The binder, an antibody Fv, covers a largely polar surface of an antibiotic biosynthesis monooxygenase from Lentihominibacter. The patch spans two helical regions, adjoining loops and the edge of a sheet, with hydrophobic side chains set among acidic ones. All structures and binding effects described here are predicted by computation, and none has been measured in a laboratory.

Target sequence: MTALTMLVTYKAKPGMRQTYVQQLRSSGILKKIREENGCLSYDFYFSEEDENTLLLVEQWQDADCQKIHLEQPHMKEAMAVKEQYIDQTSVVKASTL

Starting design: VH: EVQLVESGGGLVQPGGSLRLSCAASGFTSTYDTVHWVRQAPGKGLEWVGWIKLPRGRTNYADSVKGRFTISADTSKNTAYLQMNSLRAEDTAVYYCARNRFPDDEEESSALYFAYWGQGTLVTVSS VL: DIQMTQSPSSLSASVGDRVTITCRASQDVKNYVAWYQQKPGKAPKLLIYSADNLESGVPSRFSGSGSGTDFTLTISSLQPEDFATYYCQQVYYSPYTFGQGTKVEIK

A model of the two together, with the target as the first chain:
């Protein structure tokens, strides 16, 4: 199994982390991402300790599936939403056994 | 090795229902997408829909949306296509297909339909 | 939906001929195109992926090229076992549409 797991940590603007996720959901962007070829999961988690931090866990069937994801038209819309609500982004790539 | 086998095809009247199965063997992955593709007699290939495991998300072509439902039983390594409100234009050979899962290949891609079953014929006729 | 249009719909050729089949996408699909071979009564078989990569076990006389909207499958020297129908498919955006097919017949 060569699935690709990406751990994306977002620092949201004060009070905005739930609004960010809700905008992705209500706009249909999140549904479009989850329907992409090779998207196995795309899930958000809120930090217990820091009210402005959230984690996105993405799983892609391989790296090529993640590459095509970044090229999708709806990702331009996703970046616009991110710019409104997110101050910092950090990304860690994980391997599966 | 890896094998996909469709079953459940047959003759059915318009408005009827039929359930197809796609049994998989030789797969060791816990993550998978199963596609259904159909081919009307003398016609080309038409993508019908997919199911993504383990979460069970689905997507469908507009031509079948609302009438067809894809499901899976992971304990049996089997995906299903439930076809309801069948019409004459649904007459086709139905294939299941799966994306390549590279077990050790560096120069392959999981975007493409590398594994296909033999197909099962559905005839919708009075 | 992204439409894939193949040309020609059919062709007649002799063993040893060079055969070229084209596929045009209605919008930019980058290089996310596959080619399949299908013989009567059989399932499609993946030949080319990502526009120009040969699938393992496929003879080297098959090749693919193109990007964006225009794609080509070439058989450099047609063999008796190559008489079949060929399909292109885009996997860029759902639904993952196929071309209408090109039937290659013996002359």
């Amino acid at each position: 199994m060569t699935a690709l797991t990406m751990l994306v940590t977002y620092k949201a603007k004060p009070g905005m982390r739930q609004t960010y996720v809700q905008q992705l959901r209500s706009s249909g962007i999140l549904k479009k991402i989850r329907e992409e070829n090779g998207c196995l999961s795309y899930d958000f988690y809120f930090s217990e300790e820091d009210e402005n931090t959230l984690l996105l866990v993405e799983q892609w069937q391989d790296a090529d599936c993640q590459k095509i994801h970044l090229e999708q038209p709806h990702m331009k819309e996703a970046m616009a939403v991110k710019e409104q609500y997110i101050d910092q982004t950090s990304v860690v790539k994980a391997s599966t056994l | 090795e890896v094998q996909l086998v469709e079953s459940g095809g047959g003759l059915v009247q318009p408005g009827g229902s039929l359930r197809l199965s796609c049994a998989a063997s030789g797969f060791t992955s816990t993550y998978d997408t199963v596609h259904w593709v159909r081919q009307a007699p003398g016609k080309g290939l038409e993508w019908v829909g997919w199911i993504k495991l383990p979460r069970g998300r689905t997507n469908y072509a507009d031509s079948v949306k609302g009438r067809f439902t894809i499901s899976a039983d992971t304990s049996k390594n089997t995906a299903y296509l439930q076809m309801n409100s069948l019409r004459a234009e649904d007459t086709a050979v139905y294939y299941c297909a799966r994306n390549r899962f590279p077990d050790d290949e560096e120069e392959s891609s999981a975007l493409y339909f590398a594994y296909w079953g033999q197909g099962t014929l559905v005839t919708v006729s009075s | 939906d992204i439409q894939m249009t193949q040309s020609p719909s059919s062709l007649s050729a002799s063993v040893g001929d060079r055969v070229t089949i084209t596929c045009r996408a209605s919008q930019d699909v980058k290089n996310y195109v596959a080619w399949y071979q299908q013989k009567p009564g059989k399932a499609p078989k993946l030949l080319i992926y990502s526009a120009d990569n040969l699938e393992s076990g496929v003879p080297s006389r098959f090749s693919g090229s193109g990007s964006g909207t225009d794609f080509t499958l070439t058989i450099s020297s047609l063999q008796p076992e190559d008489f079949a129908t060929y399909y292109c498919q885009q996997v860029y955006y759902s639904p993952y549409t196929f071309g209408q097919g090109t039937k290659v017949e013996i002359k």

Numbering is sequential along each chain. Binder residues are marked VH or VL, and unmarked residues belong to the target. Each variant is built on and compared with the incumbent, the best design so far, initially the starting design.

## Variant 1

VH Y31→K + VH S109→N + VL Y32→L gives a large predicted loss. In the incumbent, these positions hydrogen-bond to Q59, D64 and E71, respectively, and the tyrosines also rest against L40 and I68. The variant has no reliable binding geometry, and the three effects cannot be separated.

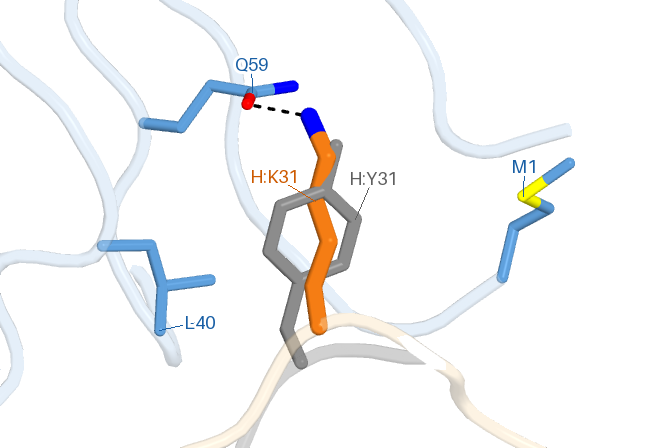
VH Y31→K near M1, L40 and Q59, with the old side chain gray, the new one orange and target residues blue. Each close-up shows one of several predicted models, with close polar atoms joined by dashes; the text counts only contacts that most of the models share.

## Variant 2

With VH N59→D + VH S109→R + VL Y32→F, predicted affinity decreases sharply. Aspartate puts a negative charge where asparagine bonded to E35, arginine is much longer than the serine at D64, and phenylalanine lacks the hydroxyl that reached E71. Any of these could contribute, but the complex is too uncertain to tell.

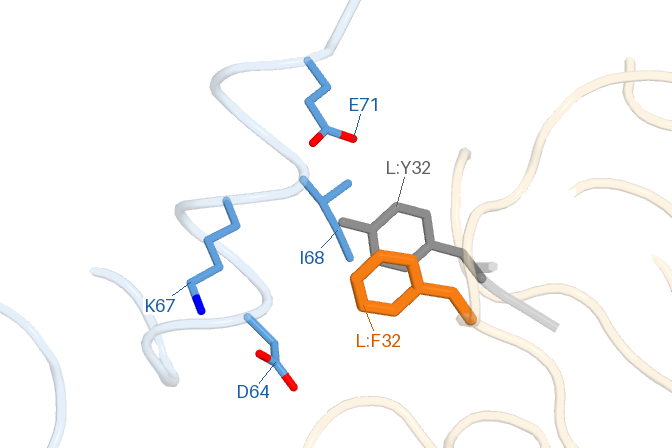
VL Y32→F beside D64, K67, I68 and E71.

## Variant 3

VH W50→L + VL Y93→R + VL Y96→W comes out behind in the prediction. VH W50 lay against E35, VL Y96 contacted N37 and bonded to its backbone, and VL Y93 only grazed the target. The replacements cannot be placed with confidence.

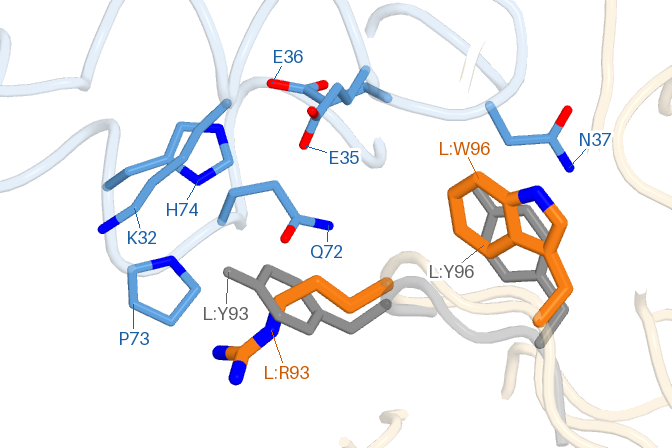
VL Y96→W and VL Y93→R near E35, N37, Q72 and H74.

## Variant 4

VH S109→A alone is expected to reduce affinity greatly. It removes the hydroxyl of a serine that hydrogen-bonded to D64, and no dependable complex emerges. This small polar group may help position CDR-H3 against the acidic surface.

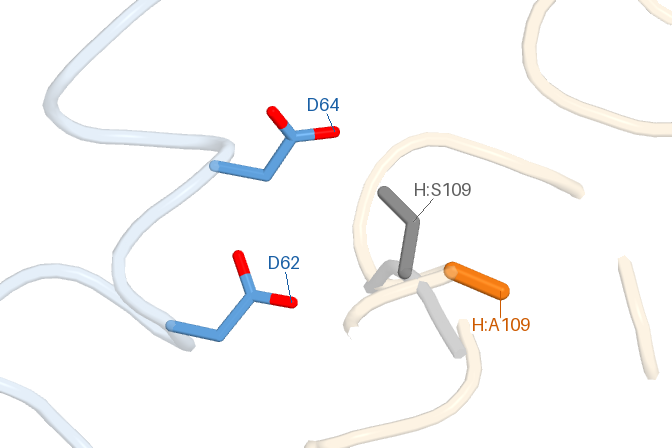
VH S109→A near D62 and D64, overlaid on the earlier design's pose.

## Variant 5

VH L111→M produces a large predicted loss. The leucine nestled among N37, D64, C65 and I68, with its backbone bonded to N37. Methionine is also hydrophobic but leaves the binding mode unresolved, suggesting that the site depends on leucine's branched shape.

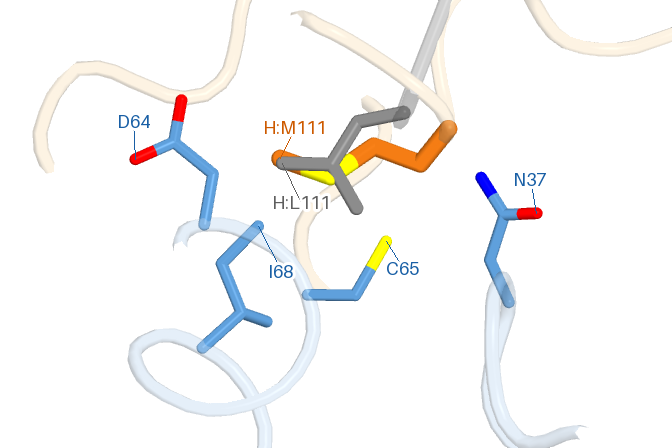
VH L111→M among N37, D64, C65 and I68.

## Variant 6

VH S109→N + VH A110→F + VL Y92→H is far inferior by the score. Besides altering the serine at D64, it enlarges an alanine lying against Q61 and D62 and replaces a tyrosine that touched I68 and P73. Crowding in CDR-H3 is plausible, although no trustworthy structure supports it.

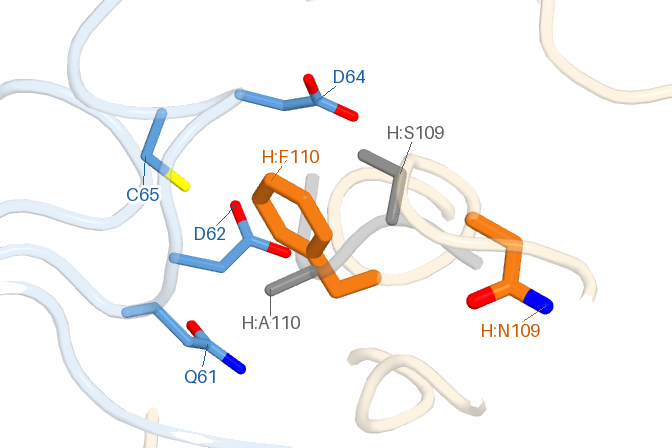
VH A110→F and VH S109→N near Q61, D62, D64 and C65.

## Variant 7

Predicted affinity decreases steeply for VH Y31→M + VH L111→Y + VL Y96→K. The tyrosines that bonded to Q59 and the N37 backbone are gone, and a ring replaces the closely fitted leucine. The new contacts are undetermined, but the result is consistent with the sensitivity of VH L111.

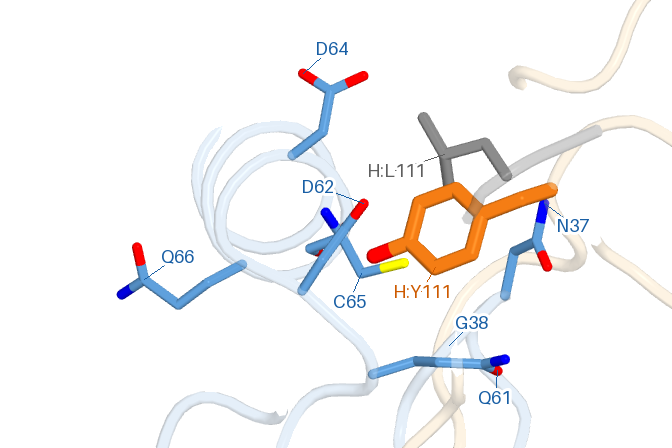
VH L111→Y near N37, D64 and C65, overlaid on the earlier design's pose.

## Variant 8

VH T33→I + VH K52→S + VH L111→W falls far behind in the prediction, with no credible docking arrangement. Serine is probably too short to reach the E36 and C39 backbone as lysine did, and tryptophan may overfill the leucine site. VH T33 only brushed Q61, and its substitution cannot be judged here.

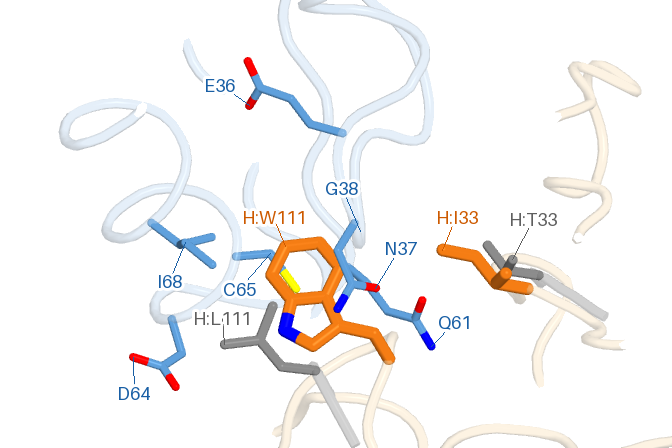
VH L111→W and VH T33→I near N37, Q61 and C65, overlaid on the earlier design's pose.

## Variant 9

VH R57→W gives a predicted gain and becomes the incumbent. The arginine lay against R34, bringing two positive charges together. Tryptophan keeps that contact without the charge and also reaches S41, so relief of repulsion is a likely contributor. VH K52 adds a bond to the R34 backbone, while VH Y31 loses its contacts with L40 and Q59.

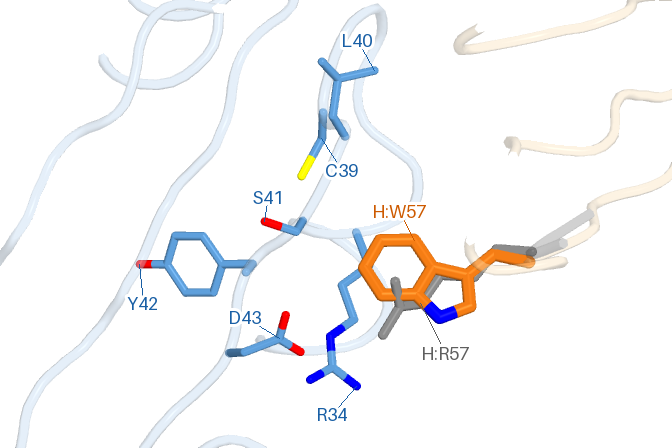
VH R57→W beside R34, L40, S41 and D43.

## Variant 10

VH P54→I + VH E105→M + VL N31→K is expected to reduce affinity. None of the original residues had a steady target contact. Isoleucine now meets L40, methionine lies on T2, A3 and L4, and lysine forms a salt bridge with D64. However, VH S109 releases D64 and VH N99 loses its bond to N37, so the added contacts may come at the expense of the fit of CDR-H3.

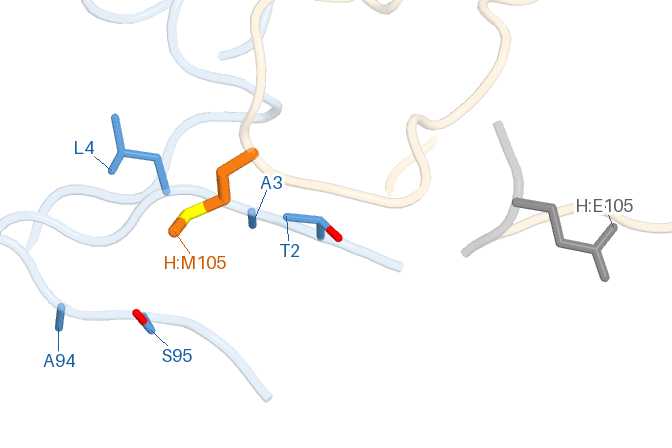
VH E105→M near T2, A3 and L4, with the old binder overlaid on the new pose.

## Variant 11

A large predicted loss follows VH S109→R + VH A110→K + VL Y32→H. The original residues contacted D64, Q61 and D62, and I68 and E71, respectively. Positive charges might seem suited to these aspartates, but long side chains may not fit where two small ones sat. The predicted complex is too uncertain to settle the cause.

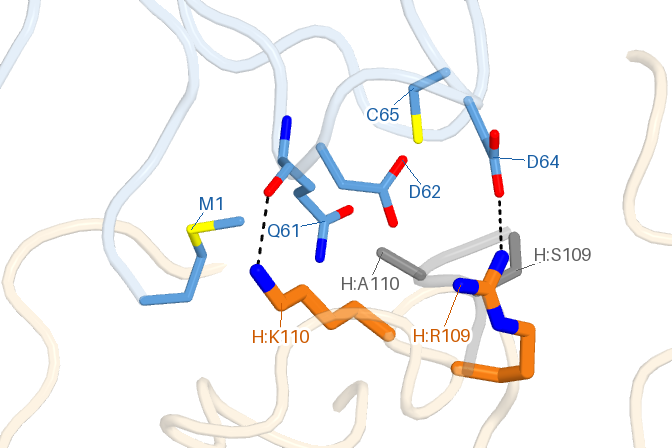
VH A110→K and VH S109→R near Q61, D62 and D64.

## Variant 12

With VH T33→I + VH P54→I + VH S108→G, predicted affinity increases, and all three substitutions carry forward. Neither VH T33 nor VH P54 had a steady contact. Both isoleucines now press on L40, and VH I33 also reaches G38 and Q61. VH Y31 returns to L40, while the glycine, like the serine before it, makes only marginal contact. Burial of the target's leucine is a reasonable explanation, although no substitution is isolated.

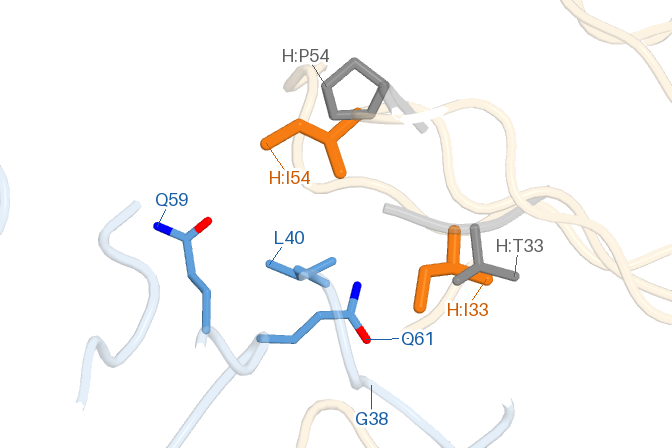
VH T33→I and VH P54→I around G38, L40, Q59 and Q61.

## Variant 13

VH E105→M alone is inferior by the score. Neither side chain engages the target consistently here, so the contacts do not explain the result. This substitution may also have contributed to the loss in variant 10.

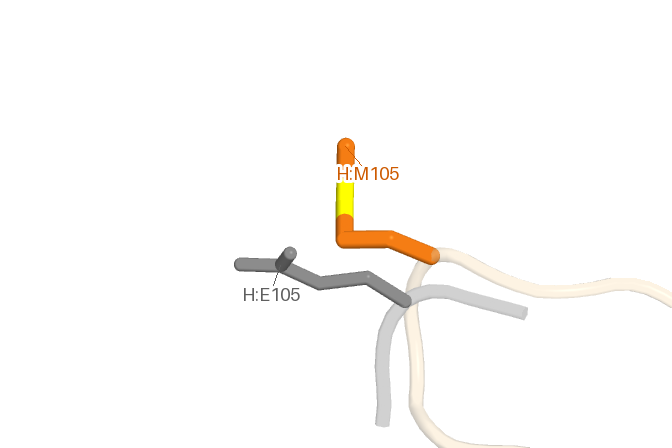
VH E105→M, with no target residue close enough to be drawn.

## Variant 14

VL Y96→T is expected to enhance affinity and joins the incumbent. The tyrosine lay on N37 and bonded to its backbone, whereas threonine scarcely reaches it. Elsewhere, VL Y32 gains contact with D64, VL Y92 bonds to E71, and VH S109 trades its D64 contacts for a backbone bond to D62. The smaller residue may let neighboring loops settle differently. The serine's bond to D64 is evidently dispensable in this arrangement.

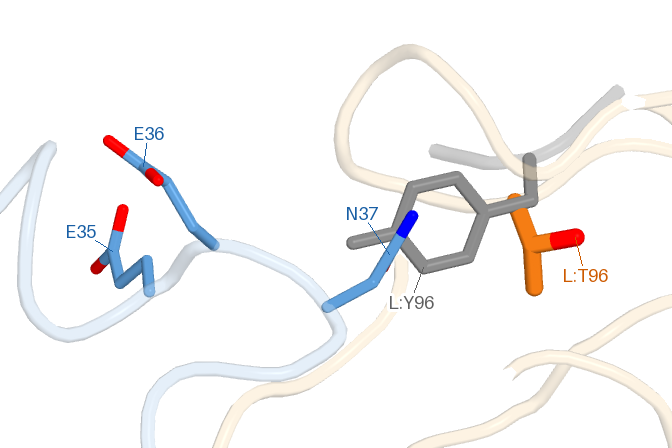
VL Y96→T near E35, E36 and N37.

## Variant 15

VH I33→T + VH W57→R + VH E105→V leaves predicted affinity essentially unchanged, and the incumbent stays. Threonine loses most of the contact with L40 and Q61. Arginine again sits near the like charge of R34 but forms a salt bridge with D43. Valine touches A3 and keeps a backbone bond to A63, giving up the salt bridge to K93 that VH E105 makes in the incumbent. These effects may offset one another.

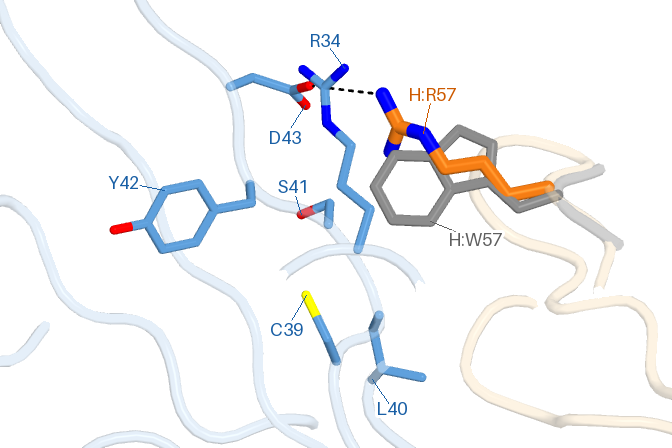
VH W57→R beside R34, S41 and D43.

## Variant 16

VH N59→Y + VL Y32→D + VL Y93→S comes out far behind in the prediction. Tyrosine adds bulk beside E35, aspartate puts a negative charge where a ring lay on D64 and I68, and serine replaces the ring against P73. Repulsion from D64 is possible, but the variant's placement is unreliable.

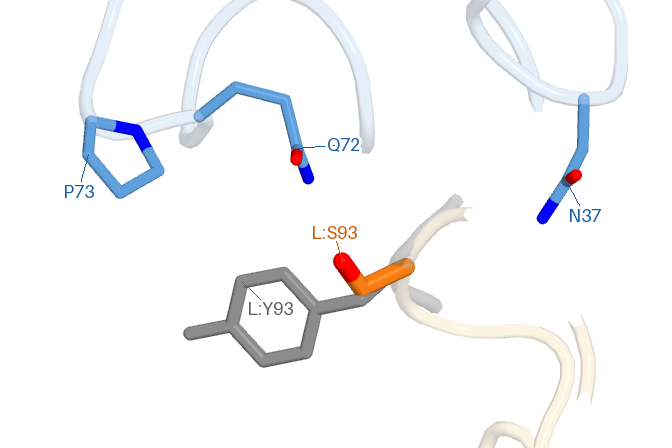
VL Y93→S near N37, Q72 and P73, overlaid on the earlier design's pose.

## Final design and target preferences

The best design overall is variant 14, carrying VH T33→I + VH P54→I + VH R57→W + VH S108→G + VL Y96→T. It shows a large predicted gain over the start, and its interface is modelled with confidence.

Final design: VH: EVQLVESGGGLVQPGGSLRLSCAASGFTSTYDIVHWVRQAPGKGLEWVGWIKLIRGWTNYADSVKGRFTISADTSKNTAYLQMNSLRAEDTAVYYCARNRFPDDEEEGSALYFAYWGQGTLVTVSS VL: DIQMTQSPSSLSASVGDRVTITCRASQDVKNYVAWYQQKPGKAPKLLIYSADNLESGVPSRFSGSGSGTDFTLTISSLQPEDFATYYCQQVYYSPTTFGQGTKVEIK

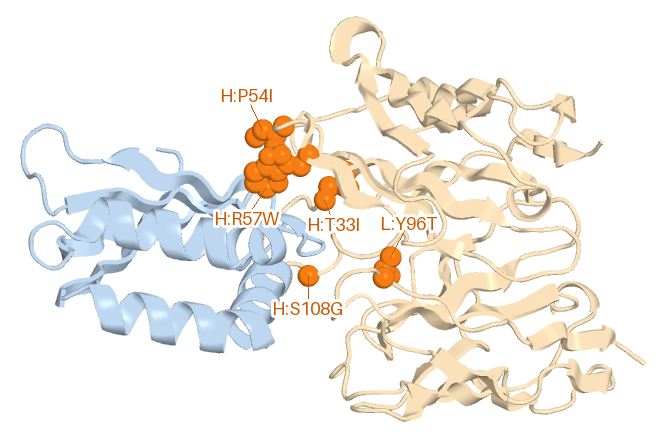
The whole final complex, with the target pale blue, the binder pale orange and side chains that differ from the start as orange spheres.

The predictions favor hydrophobic cover over L40, supplied by VH Y31, I33, I54 and W57. The tryptophan also offers an uncharged face to R34, although the tie in variant 15 shows that VH I33 and W57 are not indispensable. Around this patch, VH K52 bonds to the target backbone, VH R55 pairs with D43, and VH E105 and E106 pair with K93. These contacts were not individually shown to be essential.

At the center, the predictions favor small residues, VH S109 and A110, whose backbones approach D62, and a leucine at VH 111 against N37 and C65. Tyrosines at VL 32, 92 and 93 cover I68 and P73, while the compact VL T96 is preferred to tyrosine near N37.

The changes most clearly disfavored are replacement of VH S109 or VH L111, where even conservative substitutions bring large predicted losses. Methionine at VH 105 is also disfavored, as are all tested combinations that replace VL Y32.